Changing a nanobody against a SnoaL-like polyketide cyclase

The target is a SnoaL-like polyketide cyclase from Scopulibacillus darangshiensis, or possibly one domain of it.

Target sequence: MFISLFASFPTAKFIVERVTCNQRKDADEWDVAVRWRLQGIHEGIGYFGRPSNKPIKILGINHVRVRNEKIVEEWMAFDGMDVLKQIHTNAENTSSD

Starting nanobody, numbered sequentially along the chain: QVQLQESGGGLVQAGGSLRLSCAASGTIFSNNATGWYRQAPGKERELVAGISIPGSTTYADSVKGRFTISRDNAKNTVYLQMNSLKPEDTAVYYCAVPVPLSGSGRVQKIYWGQGTQVTVSS

Folding the sequences together gives this model.
Amino acid sequence: MFISLFASFPTAKFIVERVTCNQRKDADEWDVAVRWRLQGIHEGIGYFGRPSNKPIKILGINHVRVRNEKIVEEWMAFDGMDVLKQIHTNAENTSSD
Amino acid sequence: QVQLQESGGGLVQAGGSLRLSCAASGTIFSNNATGWYRQAPGKERELVAGISIPGSTTYADSVKGRFTISRDNAKNTVYLQMNSLKPEDTAVYYCAVPVPLSGSGRVQKIYWGQGTQVTVSS
């Protein structure tokens, strides 16, 4: 679980949907891709501002490079526009969206 | 390039205390969330404690009441105070900072420290 998402969604479930591992031809390096899903409620302060208390579902992918059993590089990507849409389009009586 | 350096690990008897430090250059901790993670042999790396940009904290259930994360922006350092240590707390402890890059999607590069060993003997 990544601290940046955990701050906004502290009670969310993190679900790994697929892991792909490929050994690079230099033997001691691996490329690991993790496709995941996070389901929860926007009840914390984080990248998406003050809590809206809206339910959210996030799809994401991490790419990890591993050398000698250590993480040497990690990237996380998720669709931030889709998260903002969920926070705003499920709100009734928000004055402006 | 962000470089994170953990320190303060070591061998301690059960019931003891340790204070871990994560130091970095610049303003990385005032501008980004920071987490402490741990990994015991044969186990997955787990989030232990986190501190948000405004200073809100969160803890794993297994350490609540015993561990405290804090931040000193003047020293650009994040701490993990570990009290009432148990043999189950034995692990390598890492600090990590997710740094957003550009783009409309939330693409982040996660910077990891090298880790510091904590060993709790019974």

All structures and outcomes here come from computation, and no affinity was measured.

The first step made two changes in the binder's CDR3, Q108F and K109M, and predicted affinity fell sharply. In the parent, the best design so far, Q108 hydrogen-bonded to target S4 and paired backbone to backbone with target M76. Binder K109 formed a salt bridge with target E73 and lay against W75. The variant could not be placed reliably on the target. Trading polar side chains for hydrophobic ones may have cost useful bonds, but neither change could be blamed alone. Both were dropped.

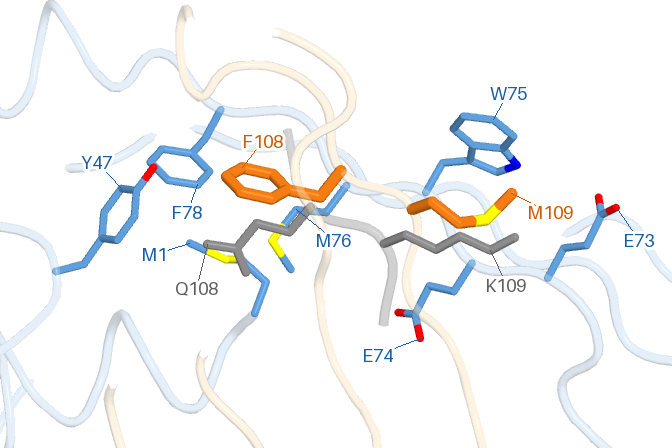
Q108F and K109M near target E73, W75 and M76, with old side chains in gray, new ones in orange and target residues in blue. Each close-up shows one of several predicted models, with close polar atoms joined by dashes; some don't hold up in repeat predictions, and the text doesn't count them.

With P98E, also in CDR3, the binder was predicted to bind more tightly. The proline had rested against target I3 and S4, at the start of a helix. Glutamate touched target F2 and I3 and hydrogen-bonded to the backbone of I3 and S4, as well as to the S4 side chain. The first turn of a helix has unpaired backbone NH groups, so the carboxylate probably served as a cap. Binder A33 also gained contact with target S4, and binder P54 with target I45 and G46. This design became the parent.

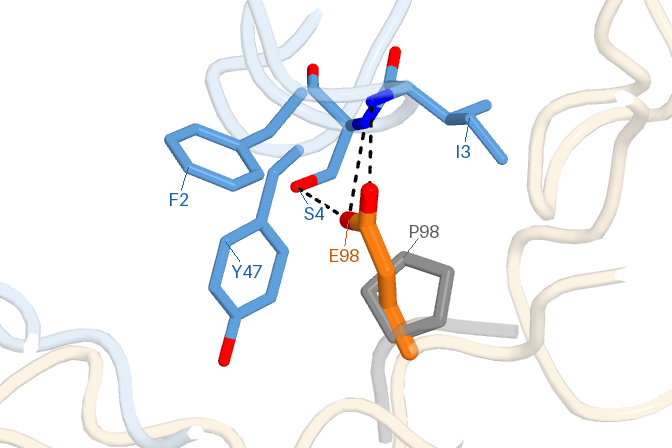
P98E beside target F2, I3 and S4.

The next step combined G103S and I110F in CDR3, and predicted affinity fell. Binder G103 had no lasting contact with the target, whereas serine made a hydrogen bond through the backbone to target Y47. Phenylalanine at 110 kept the isoleucine's contacts with target F2 and E74, including the backbone pairing with E74, and also reached M76. These added contacts did not explain the decline, and neither change was kept.

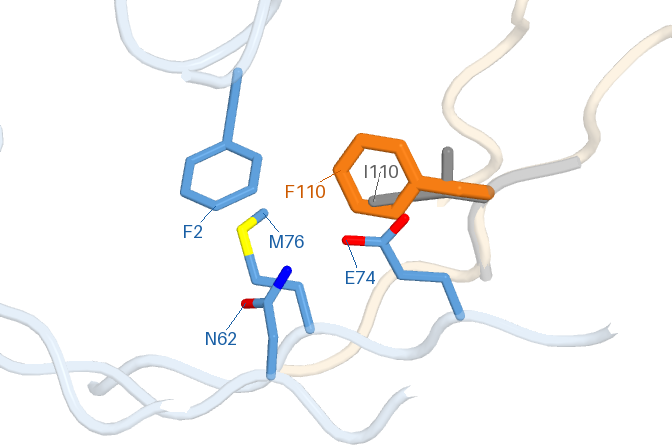
I110F among target F2, E74 and M76.

I110E, made alone, was predicted to bind far more weakly. The parent's isoleucine lay against target F2 and E74, but with glutamate the modelled complex became uncertain. A likely reason was that a negative charge had replaced a hydrophobic group between an aromatic ring and another acid. The binder kept I110.

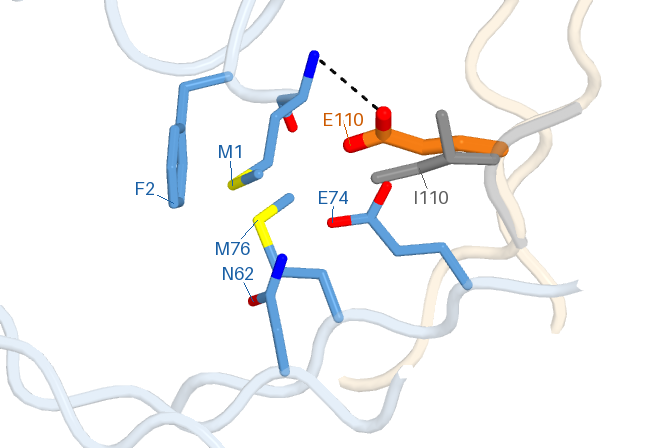
I110E near target F2 and E74.

When G35E in CDR1 was paired with K109L in CDR3, predicted affinity fell steeply. Binder G35 had only grazed target I3, while K109 had met target E73 and W75. No dependable binding arrangement emerged for the variant. Glutamate may have crowded the hydrophobic I3, and leucine could not offer E73 a positive charge, but the effects could not be separated. The parent stayed as it was.

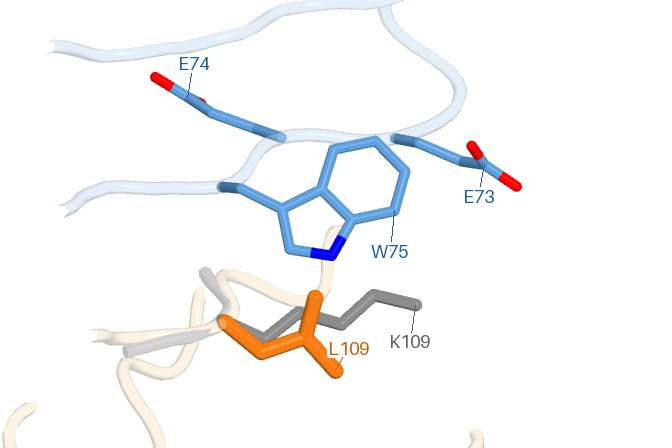
K109L near target E73, E74 and W75.

V107I in CDR3 left predicted affinity essentially unchanged. Both valine and isoleucine only brushed target M76 and A77, on a strand. The extra carbon apparently found nothing useful to fill, and the valine was retained.

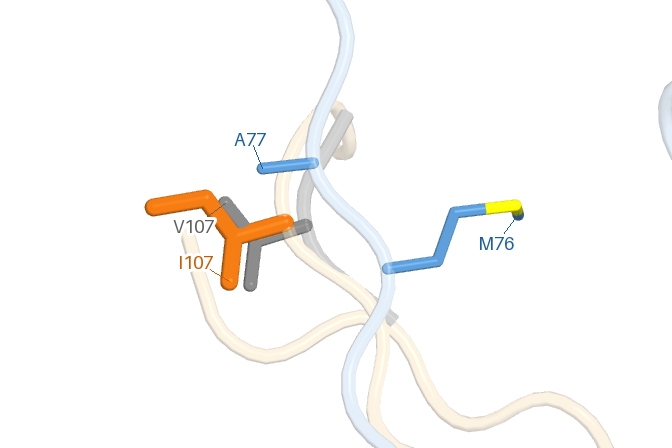
V107I beside target M76 and A77.

After G50S in CDR2, the binder was predicted to bind more weakly. Glycine had been at the edge of contact with target I3, and serine pressed against it. Meanwhile, binder P54 lost target I45 and G46, and binder I110 lost target F2. Even a small polar side chain next to I3 may have nudged the binder out of position, so that a local gain cost contacts elsewhere. The change was discarded.

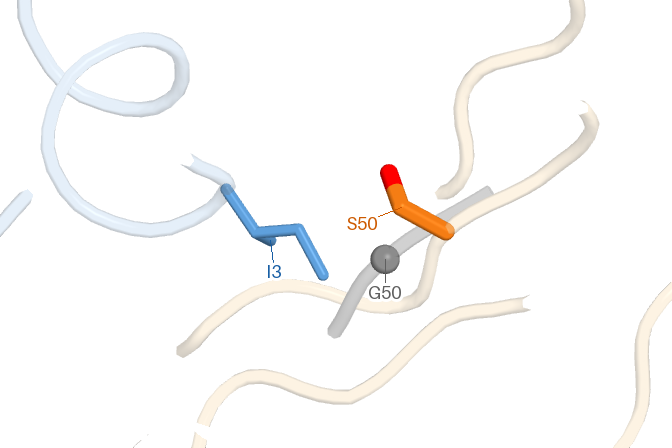
G50S next to target I3.

Predicted affinity rose with R106F in CDR3. In the parent, the arginine lay against target G80. Phenylalanine settled among target Y47, F48, F78, G80 and M81, where a loop, a strand and a helix came together, and paired its backbone with F78. This largely aromatic, hydrophobic patch probably suited a ring better than a charged side chain. Binder S104 also gained a hydrogen bond through the backbone to target Y47, although binder L101 slipped away from target W75. R106F was carried forward.

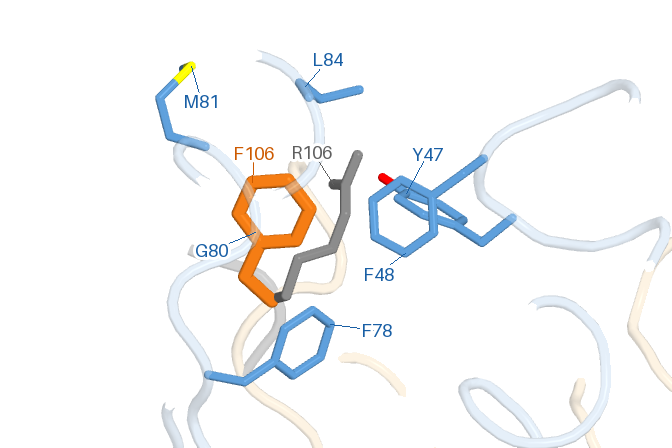
R106F among target Y47, F48, F78, G80 and M81.

V107I was then tried on the new parent, and predicted affinity held level. As before, either side chain made only glancing contact with target M76 and A77. The neighboring phenylalanine had evidently created no use for a larger residue here, and binder V107 stayed.

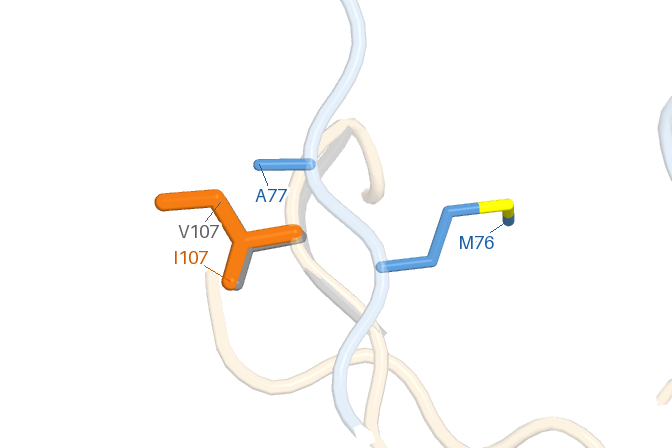
V107I near target M76 and A77.

The following step joined I51Y in CDR2 with L101R in CDR3, and the design was predicted to bind more tightly. Binder position 51 remained marginal to target I3 with either residue. At 101, leucine had only skimmed target W75, whereas arginine lay against it, an arrangement that can allow a cation–π interaction. Binder V107 also gained contact with W75, and framework Q114 made a hydrogen bond through the backbone to target K70. Better coverage of W75 was a plausible explanation, but neither change was tested alone. Both entered the parent.

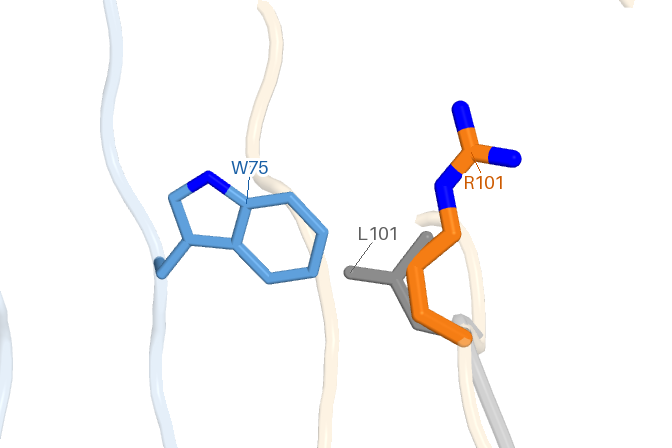
L101R beside target W75.

E98K reversed a charge in CDR3, and predicted affinity fell a long way. Lysine still touched target F2 and I3 and found a hydrogen bond to the backbone of M1, but the glutamate's bonds to I3 and S4 were gone. Binder A33 also lost target S4, and binder Q114 lost target K70. Like proline, lysine has no side-chain acceptor for backbone NH groups, and its charge is unfavorable at the positive end of a helix. This supported the capping interpretation, and E98 remained.

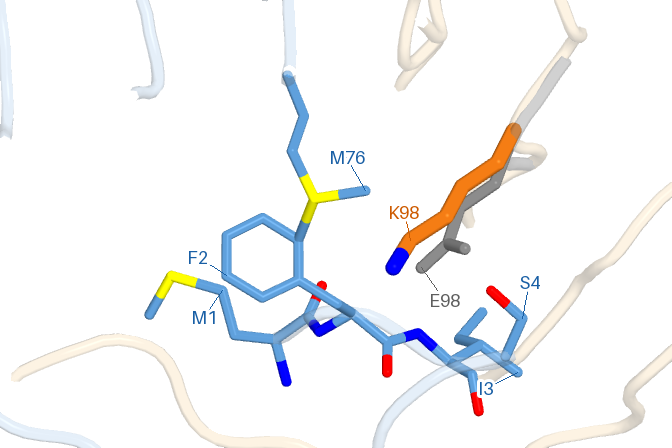
E98K near target M1, F2, I3 and S4.

The conservative CDR3 change K109R made no clear difference to predicted affinity. Arginine lay against target E73 and W75 as lysine had, but without the salt bridge to E73. That particular bond therefore seemed dispensable, at least while a long, positively charged side chain occupied the site. The parent kept its lysine.

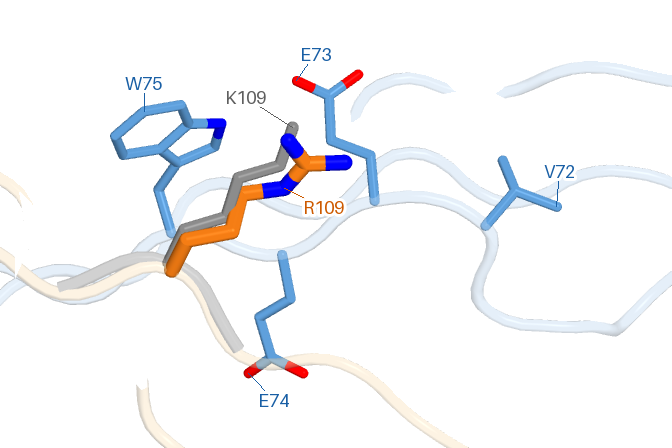
K109R alongside target E73 and W75.

With T34K in CDR1, the binder was predicted to bind about as tightly as the parent. Threonine and lysine were both at the fringe of target I3. Framework Y37 gained a hydrogen bond to the I3 backbone, while binder Q108 lost its close fit against target M76. These shifts brought no net benefit, and the change was not adopted.

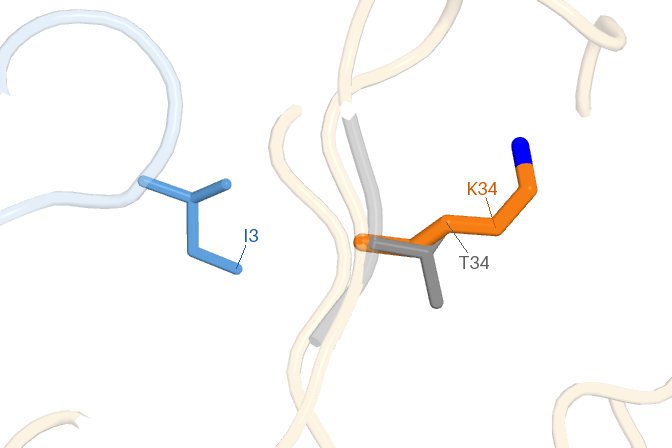
T34K near target I3.

Predicted affinity was also steady after S52G in CDR2. Serine had lightly touched target A7, and glycine lightly touched I3 and A7. Binder Y37 gained contact with target M1 and a hydrogen bond to the I3 backbone, and binder G105 gained a bond through the backbone to target Y47. However, binder T58 lost target F6 and A7. The gains and losses may have cancelled, and S52 stayed.

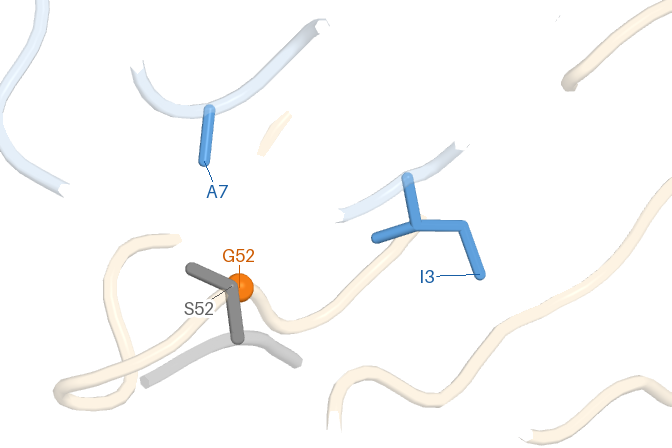
S52G near target I3 and A7.

T34S, back in CDR1, neither raised nor lowered predicted affinity appreciably. Serine was as peripheral to target I3 as threonine had been, which suggested that the missing methyl group had contributed little. The parent was unchanged.

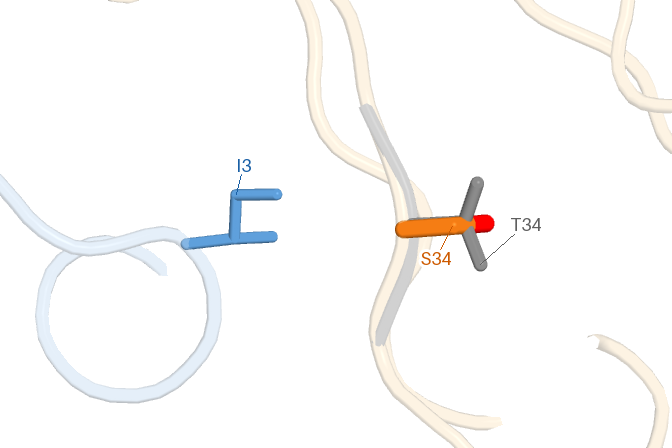
T34S near target I3.

T34Y put a much larger residue at the same position, and predicted affinity stayed about where it was. The tyrosine made no more than slight contact with target I3, while binder T58 lost target A7. Tolerance of such bulk suggested that this side chain did not point into the interface. The change was set aside.

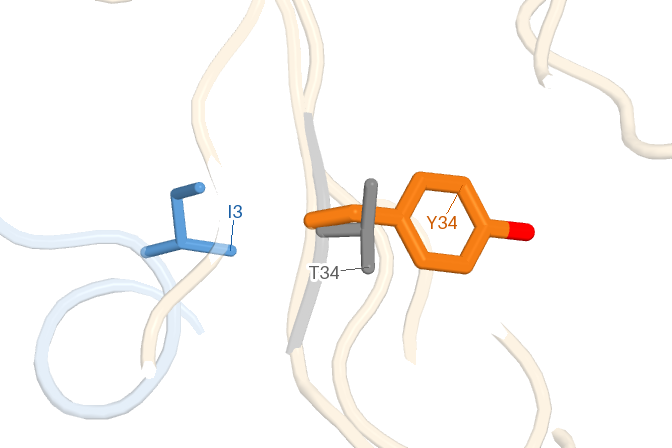
T34Y near target I3.

A step combining G35F in CDR1 and G105N in CDR3 gave a design predicted to bind much more weakly. The parent's glycines had only brushed the target, G35 at I3 and G105 at F78. Phenylalanine now pressed against target I3, and asparagine against target Y47. Binder Q108 also touched and hydrogen-bonded to Y47, but binder Y37 lost its snug contact with target I3, and binder T58 lost target F6 and A7. The ring may have wedged the binder away from the helix, or CDR3 may have needed its flexible glycine. Neither explanation was isolated, and both changes were dropped.

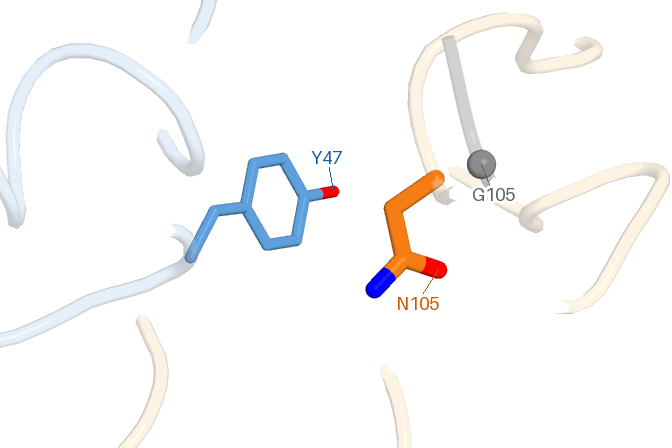
G105N beside target Y47.

T34I in CDR1 left predicted affinity much the same. Isoleucine, like threonine, scarcely reached target I3. Binder Y37 exchanged its hydrogen bond to the target M1 backbone for one to the I3 backbone, and framework W112 gained contact with target F2. Binder S56 lost its bond to the target I45 backbone, and binder T58 lost target A7. With no net gain from this reshuffling, T34 was retained.

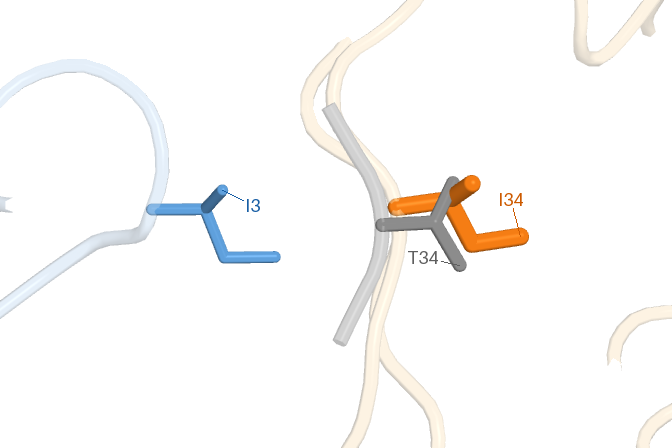
T34I near target I3.

The best design overall carried I51Y, P98E, L101R and R106F. It was predicted to bind far more tightly than the starting nanobody, and its interface was modelled with confidence.

Final sequence: QVQLQESGGGLVQAGGSLRLSCAASGTIFSNNATGWYRQAPGKERELVAGYSIPGSTTYADSVKGRFTISRDNAKNTVYLQMNSLKPEDTAVYYCAVEVPRSGSGFVQKIYWGQGTQVTVSS

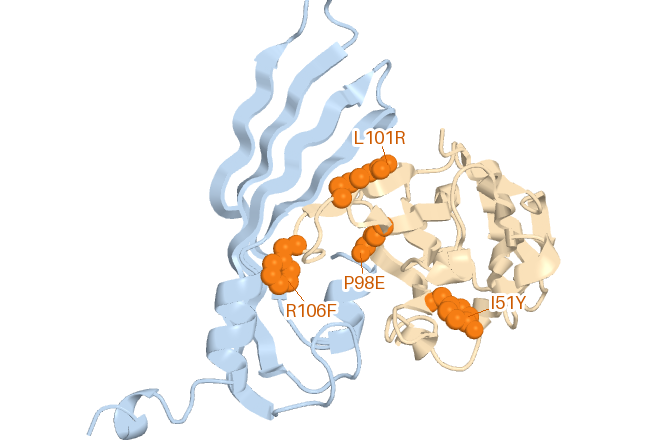
The final complex, with the target in pale blue, the binder in pale orange and the side chains that differ from the start as orange spheres.

For this target, the predictions favored an acidic side chain at binder position 98, placed to cap the helix at target I3 and S4, and disfavored lysine there. They favored an aromatic ring at binder 106, against target F48, F78 and G80. Binder A33, Y37, L47 and T58 covered the target helix from I3 to A7, and the nearby positions 35 and 50 seemed best left as glycine, although only 50 was tested alone.

Along the target's strand, the favored design paired the backbones of binder F106, Q108 and I110 with target F78, M76 and E74, while binder W112 hydrogen-bonded to E74. Isoleucine suited position 110 beside target F2, and glutamate was strongly disfavored. Lysine or arginine served at binder 109, by target E73 and W75, whereas hydrophobic replacements fared badly, though only in paired changes. Arginine at binder 101 against W75 was favored together with tyrosine at 51.

The changes tried at binder 34, 52 and 107 offered no predicted gain. The predictions favored matching side-chain chemistry to the start of the helix and the aromatic patch, while avoiding added bulk that displaced existing contacts around target I3.